The target is a Crp/Fnr family transcriptional regulator; the sequence shown may be a single domain of it.

Target sequence: MYSVQDNLFTHMSKAPWFGALDLQERKVLLSEATPLHFGPGEYVFRQGDRPDGFYAVVQGAVKGSTLLENGKEAILGVLEPGIWFGEASMIDGLPRSHDATALNDSRVLRIGMEIFTDLMLRSSFARSIALLQATRMRSLYELIEDAMLRSTRARVARQLQRLARADTAASGSGCHVIAITQEMLAMMLGITRQTLALEIKEMAARGILAIEYGRIRIRSMDALREIEQNT

Starting binder sequence: MENDFLYRFYRQAEKIKNREDLEFKIEIFIDVAGMDEESPEYPSALELSDEDWDDMSNEELIKLMAGSNYERWKQ

Every structure and every binding effect described here is computed from models, and none has been tested in the laboratory.

The first mutant carries F24->W, in the middle of the binder's helix 2. Its predicted affinity decreases, so F24 stays. In the starting design, F24 lies against a broad patch of target strand residues: P35, H37, V58, R107, V108 and L109. W24 touches all six as well, so the loss doesn't come from missing contacts at this position. What changes is next door, where the binder's I28 lets go of the target's L109. One plausible reading is that the larger indole crowds its surroundings, gaining nothing for its extra size.

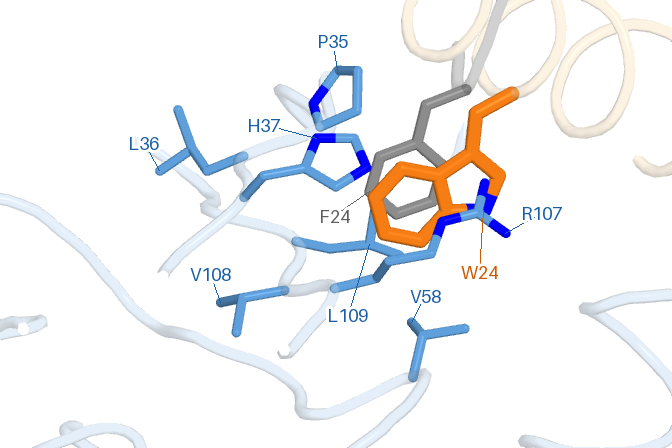
Close-up of F24->W, with the old side chain in gray, the new one in orange and target residues P35, L36, H37, V58, R107, V108 and L109 in blue. The close-ups each come from a single predicted structure, whose polar contacts are dashed; only those that persist from model to model count as bonds in the text.

The next mutant changes W53->M, in a loop near the far end of the binder. It is inferior to the best design so far by the score, and W53 is kept. The tryptophan makes only marginal contact with the target's Y2, and the methionine makes no lasting contact at all. Losing an aromatic neighbor for Y2 may cost a little, but so faint a contact is thin evidence, and the cause remains open.

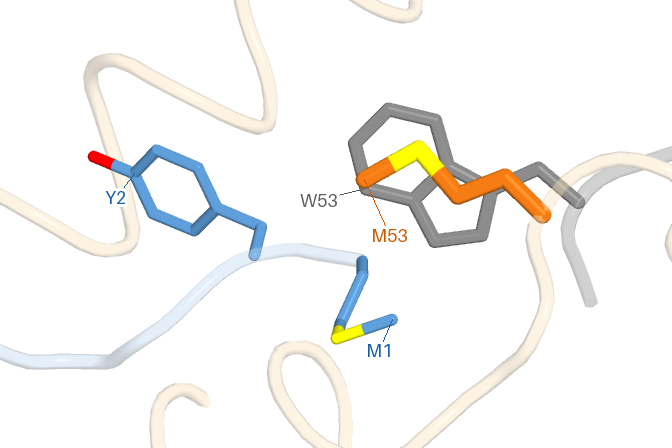
Close-up of W53->M beside target residues M1 and Y2.

Now M35->T, near the end of helix 2, where the binder's side chain rests on the target's F9. Computed binding goes up by a large margin, and T35 is carried forward. The shorter, more polar threonine still touches F9, and elsewhere the binder's I28 picks up a contact with the target's V58. The long, flexible methionine is evidently not needed to cover F9 in the model. Still, these contact changes are small beside the predicted gain and don't fully account for it.

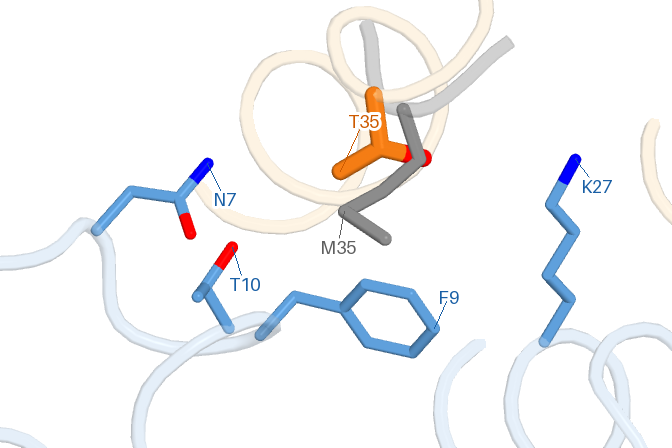
Close-up of M35->T near target residues N7, F9, T10 and K27.

The next mutant, built on the design with T35, carries D21->N in helix 2. Its predicted affinity falls steeply, and D21 is retained. The aspartate hydrogen-bonds to the target's H37. With asparagine, the modeling no longer settles on a reliable placement for the binder, so there are no new contacts worth interpreting. The two side chains are nearly the same size, but asparagine has no negative charge. That suggests the charge matters beside a histidine, which can itself carry a positive one.

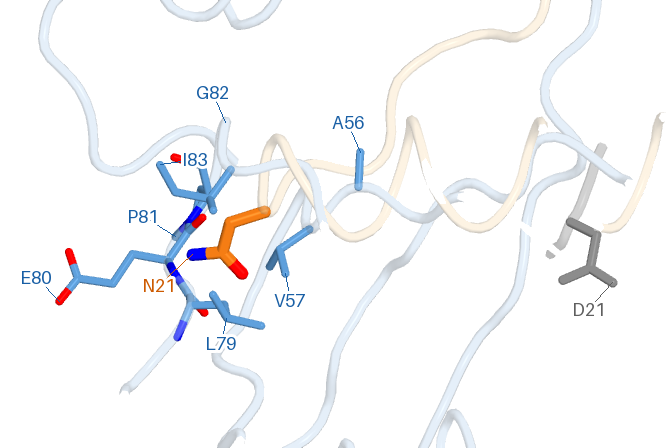
Close-up of D21->N, laid onto the earlier design's pose, with target residues A56, V57, L79, E80, P81, G82 and I83.

D52->N comes next, in the loop just before W53. This mutant is superior by the score, and N52 joins T35 in the best design so far. Neither the aspartate nor the asparagine keeps a steady contact with the target. The visible change is at a distance: the binder's D36 now forms a salt bridge with the target's K27. How a swap at position 52 would bring that about isn't clear from the contacts, so the improvement is better noted than explained.

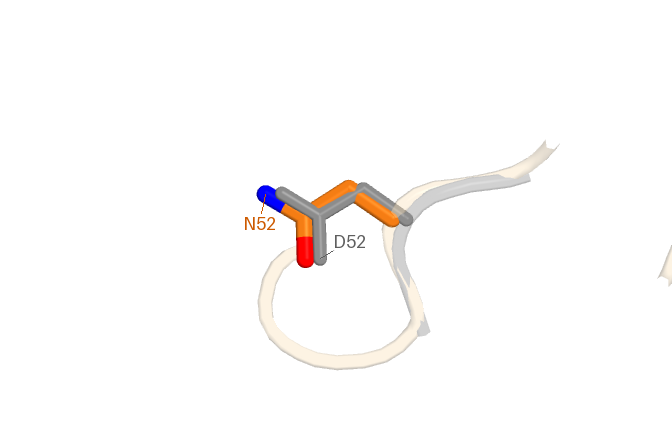
Close-up of D52->N, where no target residue is close enough to be drawn.

The following mutant carries W73->F, in the binder's last helix. Its predicted affinity is essentially unchanged, and W73 stays. Neither aromatic ring reaches the target in a steady way. Since one aromatic side chain replaces another away from the interface, a flat result is unsurprising.

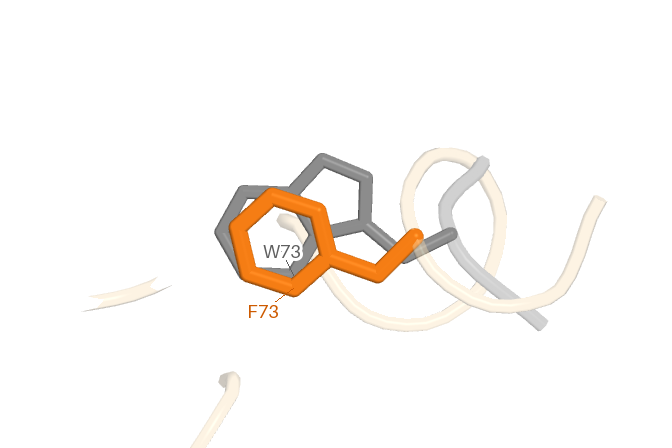
Close-up of W73->F, with no target residue near enough to be drawn.

Position 24 returns with F24->Q. This mutation is predicted to impair binding, so F24 remains. The glutamine side chain does find polar partners, hydrogen-bonding to the target's R107 and to the backbone of V108, while still packing against P35 and R107. But it gives up F24's contacts with H37, V58 and L109. Its neighbors rearrange too: the binder's E20 leaves H37 and forms a salt bridge with R107, E27 loses its own salt bridge to that arginine, and I28 gains L30. The new hydrogen bonds apparently don't repay the lost packing and the reshuffled charges.

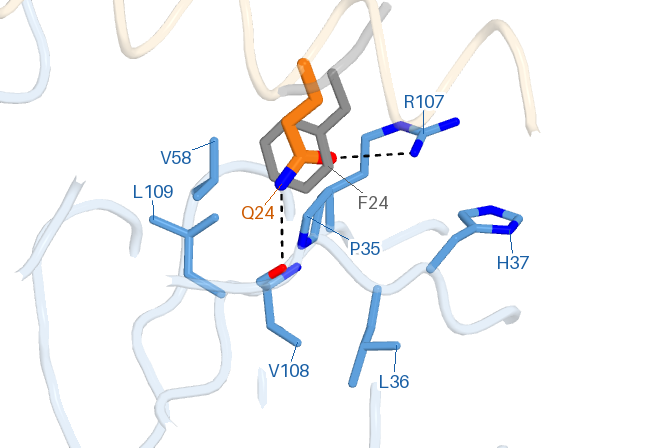
Close-up of F24->Q with target residues P35, L36, H37, V58, R107, V108 and L109.

D21->N is now tried again, this time with N52 also in place. Computed binding goes down sharply once more, and the aspartate is kept. As before, D21 starts with a hydrogen bond to the target's H37, and the asparagine version has no placement the model can be trusted on. The same result in a slightly different binder strengthens the inference that this spot needs a negative charge and not just a polar group.

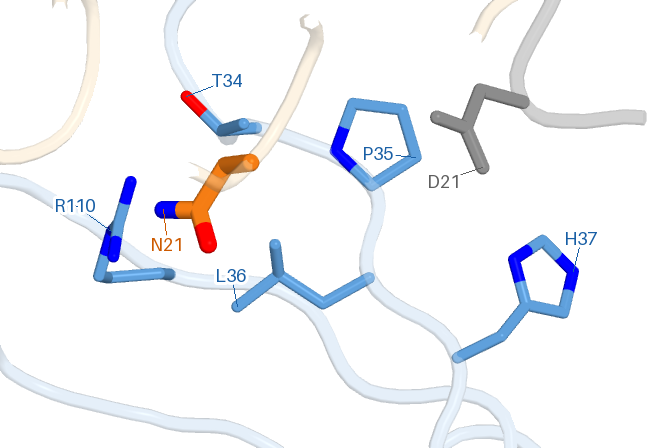
Close-up of D21->N, laid onto the earlier design's pose, with target residues T34, P35, L36, H37 and R110.

The next mutant combines D21->S with D36->W, the latter in the loop after helix 2. Its predicted affinity drops heavily, and neither mutation is kept. Before the change, D21 hydrogen-bonds to H37 and D36 makes a salt bridge with K27, both on the target. Afterwards the model offers no dependable placement for either new residue. Both mutations remove a negative charge that faces a basic target residue, which may be the common fault. The pair can't be separated here, although D21->N has already shown that position 21 is sensitive by itself.

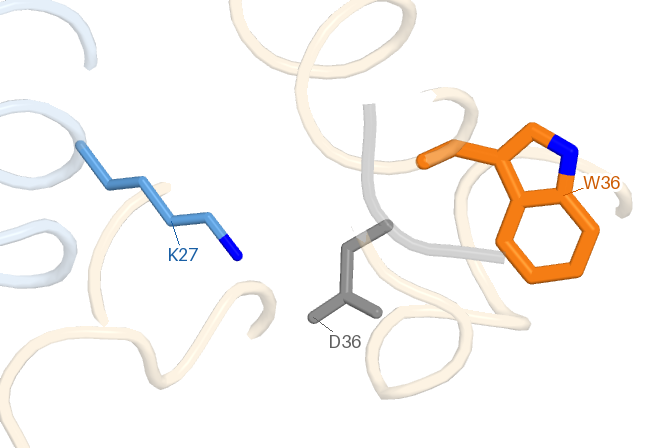
Close-up of D36->W, laid onto the earlier design's pose, with target residue K27.

D4->H follows, near the start of helix 1. The score hardly moves, and D4 stays. The aspartate only grazes the target's V28, and the histidine has no steady contact. With so little at stake, even a change of charge seems to make no difference to the prediction.

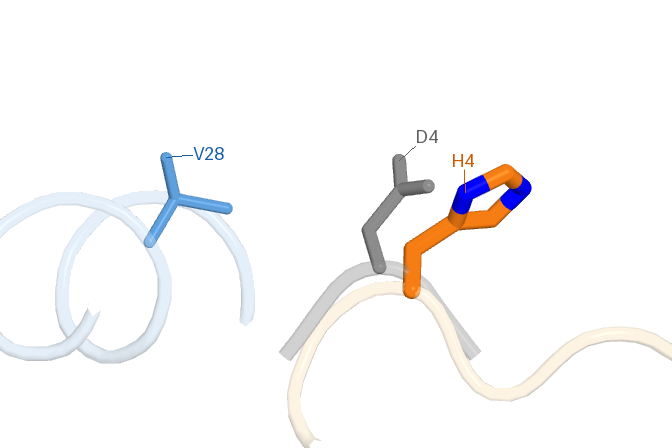
Close-up of D4->H near target residue V28.

Another double mutant pairs K25->Q with V32->L, both in helix 2. It is far inferior by the score, and both original residues are retained. K25 starts out packed on the target's P35, with its side chain hydrogen-bonded to the backbone of L30, S31 and A33. Q25 is left with only weak touches to S31, A33 and P35. L32 keeps V32's contacts with F9 and L30 but loses K27. Farther off, the binder's R8 loses its packing on V28 and E32, and Q12 loses a hydrogen bond to E32, while E27 gains only packing on Y2. The shorter, uncharged glutamine may hold this edge poorly, but the mutant doesn't show how the damage divides between the two mutations.

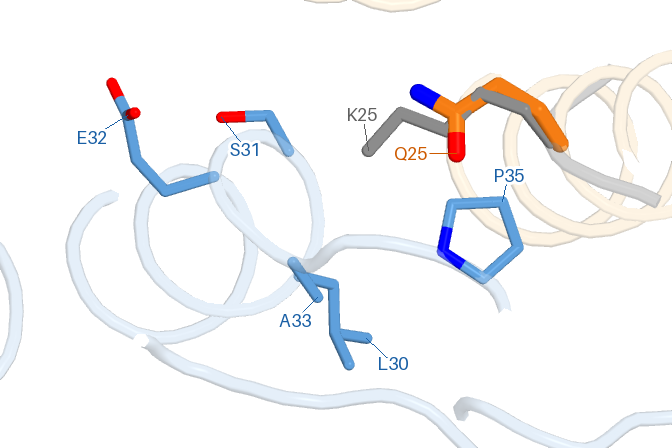
Close-up of K25->Q with target residues L30, S31, E32, A33 and P35.

The next mutation is D31->L, toward the end of helix 2. It is predicted to impair binding severely, so D31 stays. The aspartate's side chain hydrogen-bonds to the backbone of the target's L8 and F9, while its own backbone bonds to N7, and it also packs on N7 and L8. Leucine trades all this for packing on V4, D6 and L8, and the binder's E20 loses its contacts with H37. A greasy side chain can't replace those hydrogen bonds, which is the likeliest reason for the loss.

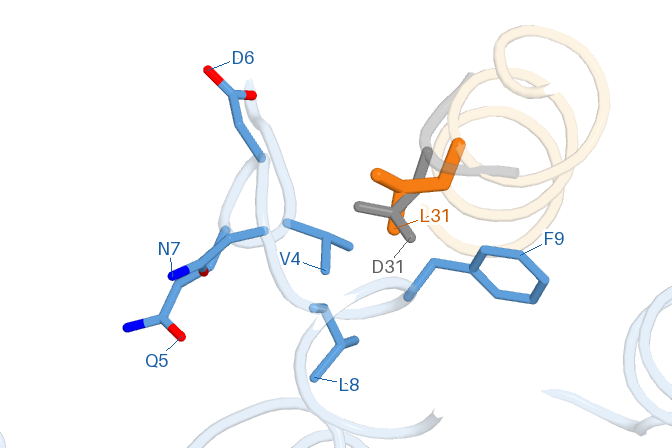
Close-up of D31->L with target residues V4, Q5, D6, N7, L8 and F9.

The next mutant carries F24->T together with G34->E, close to the end of helix 2. Computed binding goes up, and both mutations are carried forward alongside T35 and N52. T24 touches less of the target than F24 did, keeping P35, V58 and R107. E34 adds a hydrogen bond to N7, where G34 had no steady contact. Around them, E20 gains packing on R107 but loses its hydrogen bond to H37, D21 gains P35 and L36, and D31 gives up its packing on L8 and its bond to the backbone of F9. The new hydrogen bond is an attractive explanation, but neither mutation is tested alone, so the credit can't be assigned.

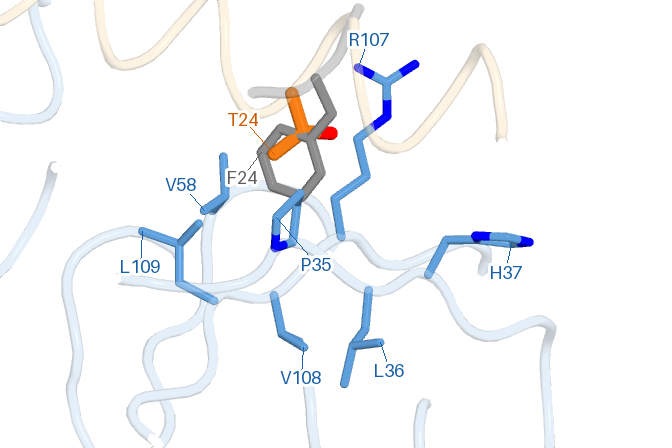
Close-up of F24->T with target residues P35, L36, H37, V58, R107, V108 and L109.

L48->I is next, in helix 3. Predicted affinity stays about where it was, and L48 is kept. Neither residue holds a steady contact with the target, and the two are similar in size and greasiness, so little change is to be expected.

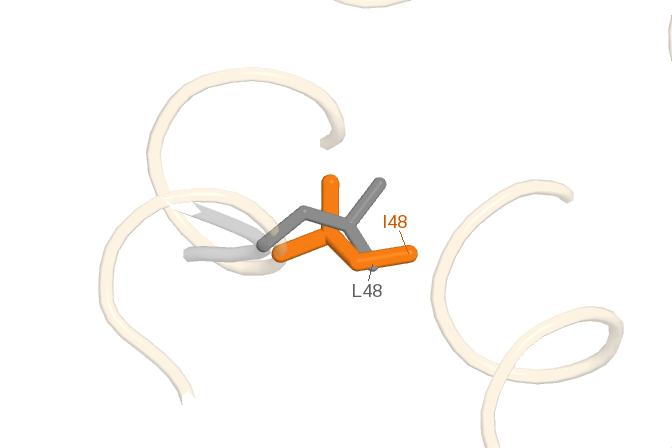
Close-up of L48->I, where no target residue lies close enough to be drawn.

Now K25->F, one step along from T24. The mutant is superior by the score, and F25 enters the best design so far. The lysine's hydrogen bonds to the backbone of L30, S31 and A33 disappear, while the phenylalanine packs on the target's S31 and P35. Nearby, the binder's F5 moves off S31 and onto Q24 and V28, and Q12 exchanges its hydrogen bond to E32 for one to the backbone of A33. An aromatic ring against a proline is a favorable nonpolar pairing, and here it seems to outweigh the lost polar contacts.

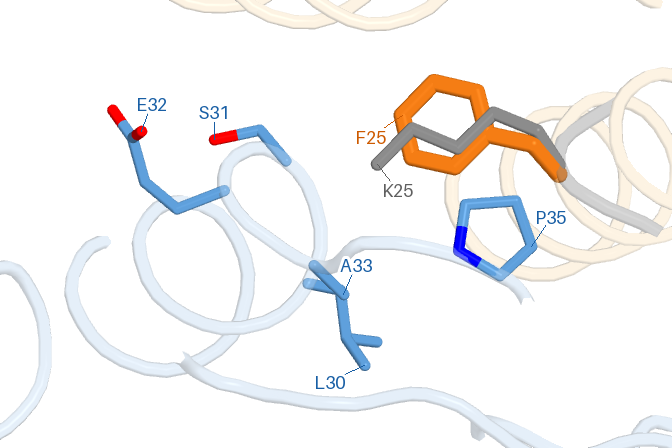
Close-up of K25->F with target residues L30, S31, E32, A33 and P35.

F5->I is tried next, in helix 1. Its predicted affinity collapses, and F5 remains. The phenylalanine lies against the target's Q24, K27 and V28. With isoleucine, the model gives no placement firm enough to read. Both side chains are nonpolar, so greasiness alone doesn't seem to be enough; the larger, flat aromatic ring probably matters.

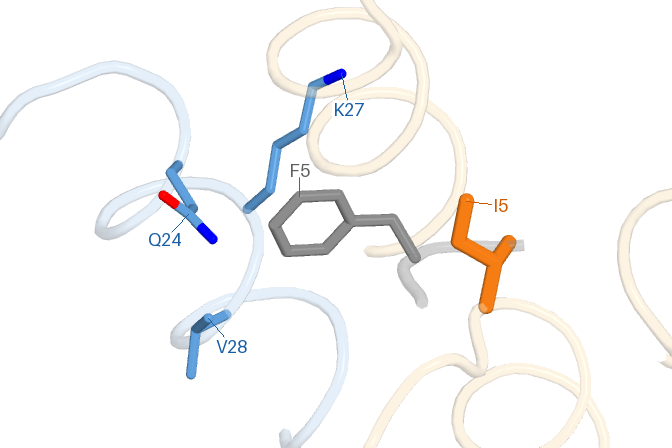
Close-up of F5->I, laid onto the earlier design's pose, with target residues Q24, K27 and V28.

The next mutant carries D50->L, in helix 3. There is no meaningful change in computed binding, and D50 stays. Neither side chain has a steady contact with the target, so even replacing a charged residue with a greasy one goes largely unnoticed by the prediction.

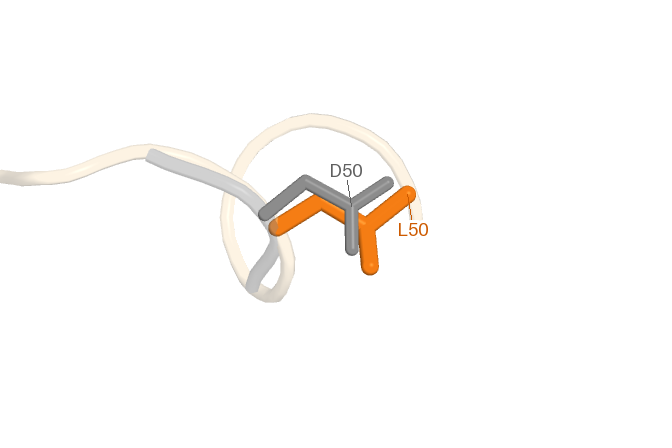
Close-up of D50->L, with no target residue close enough to be drawn.

The last mutant joins D31->S with Y42->L, in helix 3. It is far inferior by the score, and neither mutation is kept. S31 preserves the backbone hydrogen bond to the target's N7, but loses the packing on N7 and the side-chain bond to the backbone of L8. Position 42 has no steady contact before or after. The whole binder also shifts, with F5 losing Q24 and V28 and Q12 losing A33. Serine is polar but shorter and uncharged, a likely weakness given that D31->L also fares badly, though a contribution from Y42->L can't be excluded.

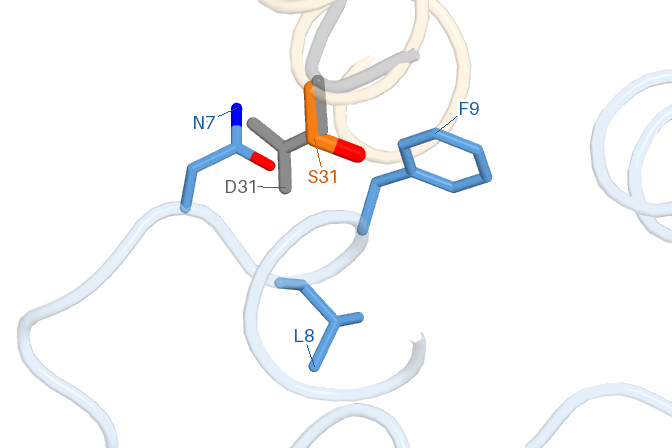
Close-up of D31->S with target residues N7, L8 and F9.

The best design overall therefore carries F24->T, K25->F, G34->E, M35->T and D52->N, and its predicted affinity is far above that of the starting design.

Final binder sequence: MENDFLYRFYRQAEKIKNREDLETFIEIFIDVAETDEESPEYPSALELSDENWDDMSNEELIKLMAGSNYERWKQ

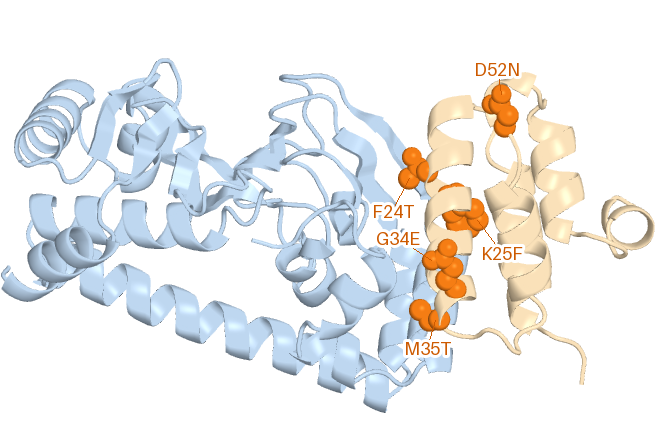
The whole final complex, with the target in pale blue, the binder in pale orange, and the side chains that differ from the start shown as orange spheres.

Taken together, the predictions favor a binder that lays helices 1 and 2 across the target's surface, with a few positions doing distinct jobs. Position 21 wants an aspartate facing H37: asparagine fails there twice, and serine fails in a double mutant. Position 31 also favors aspartate, which reaches the backbone at L8; leucine is a poor substitute, and serine looks like one too, though it was tried only in company. Position 5 calls for an aromatic ring over Q24, K27 and V28, since isoleucine doesn't serve.

Position 25 does best with phenylalanine against S31 and P35. At position 24, tryptophan and glutamine both score below phenylalanine, while threonine is acceptable in a mutant that also gains E34 and its bond to N7; which of those two helps remains unknown. At position 35, a small threonine over F9 is preferred to methionine.

The target's basic residues also have acidic partners in the final model, E27 with R107 and D36 with K27, while the binder's R8 pairs with the target's E32. These salt bridges look worth preserving, although no mutation tests any of them cleanly.

What to avoid, then, is stripping the charge from D21, putting a greasy residue at 31, or shrinking the ring at 5. Changes far from the interface, as at 48, 50 and 73, mostly leave the prediction alone. Positions 52 and 53 are a reminder that this isn't a firm rule, because both shift the score with little or no direct contact to explain it.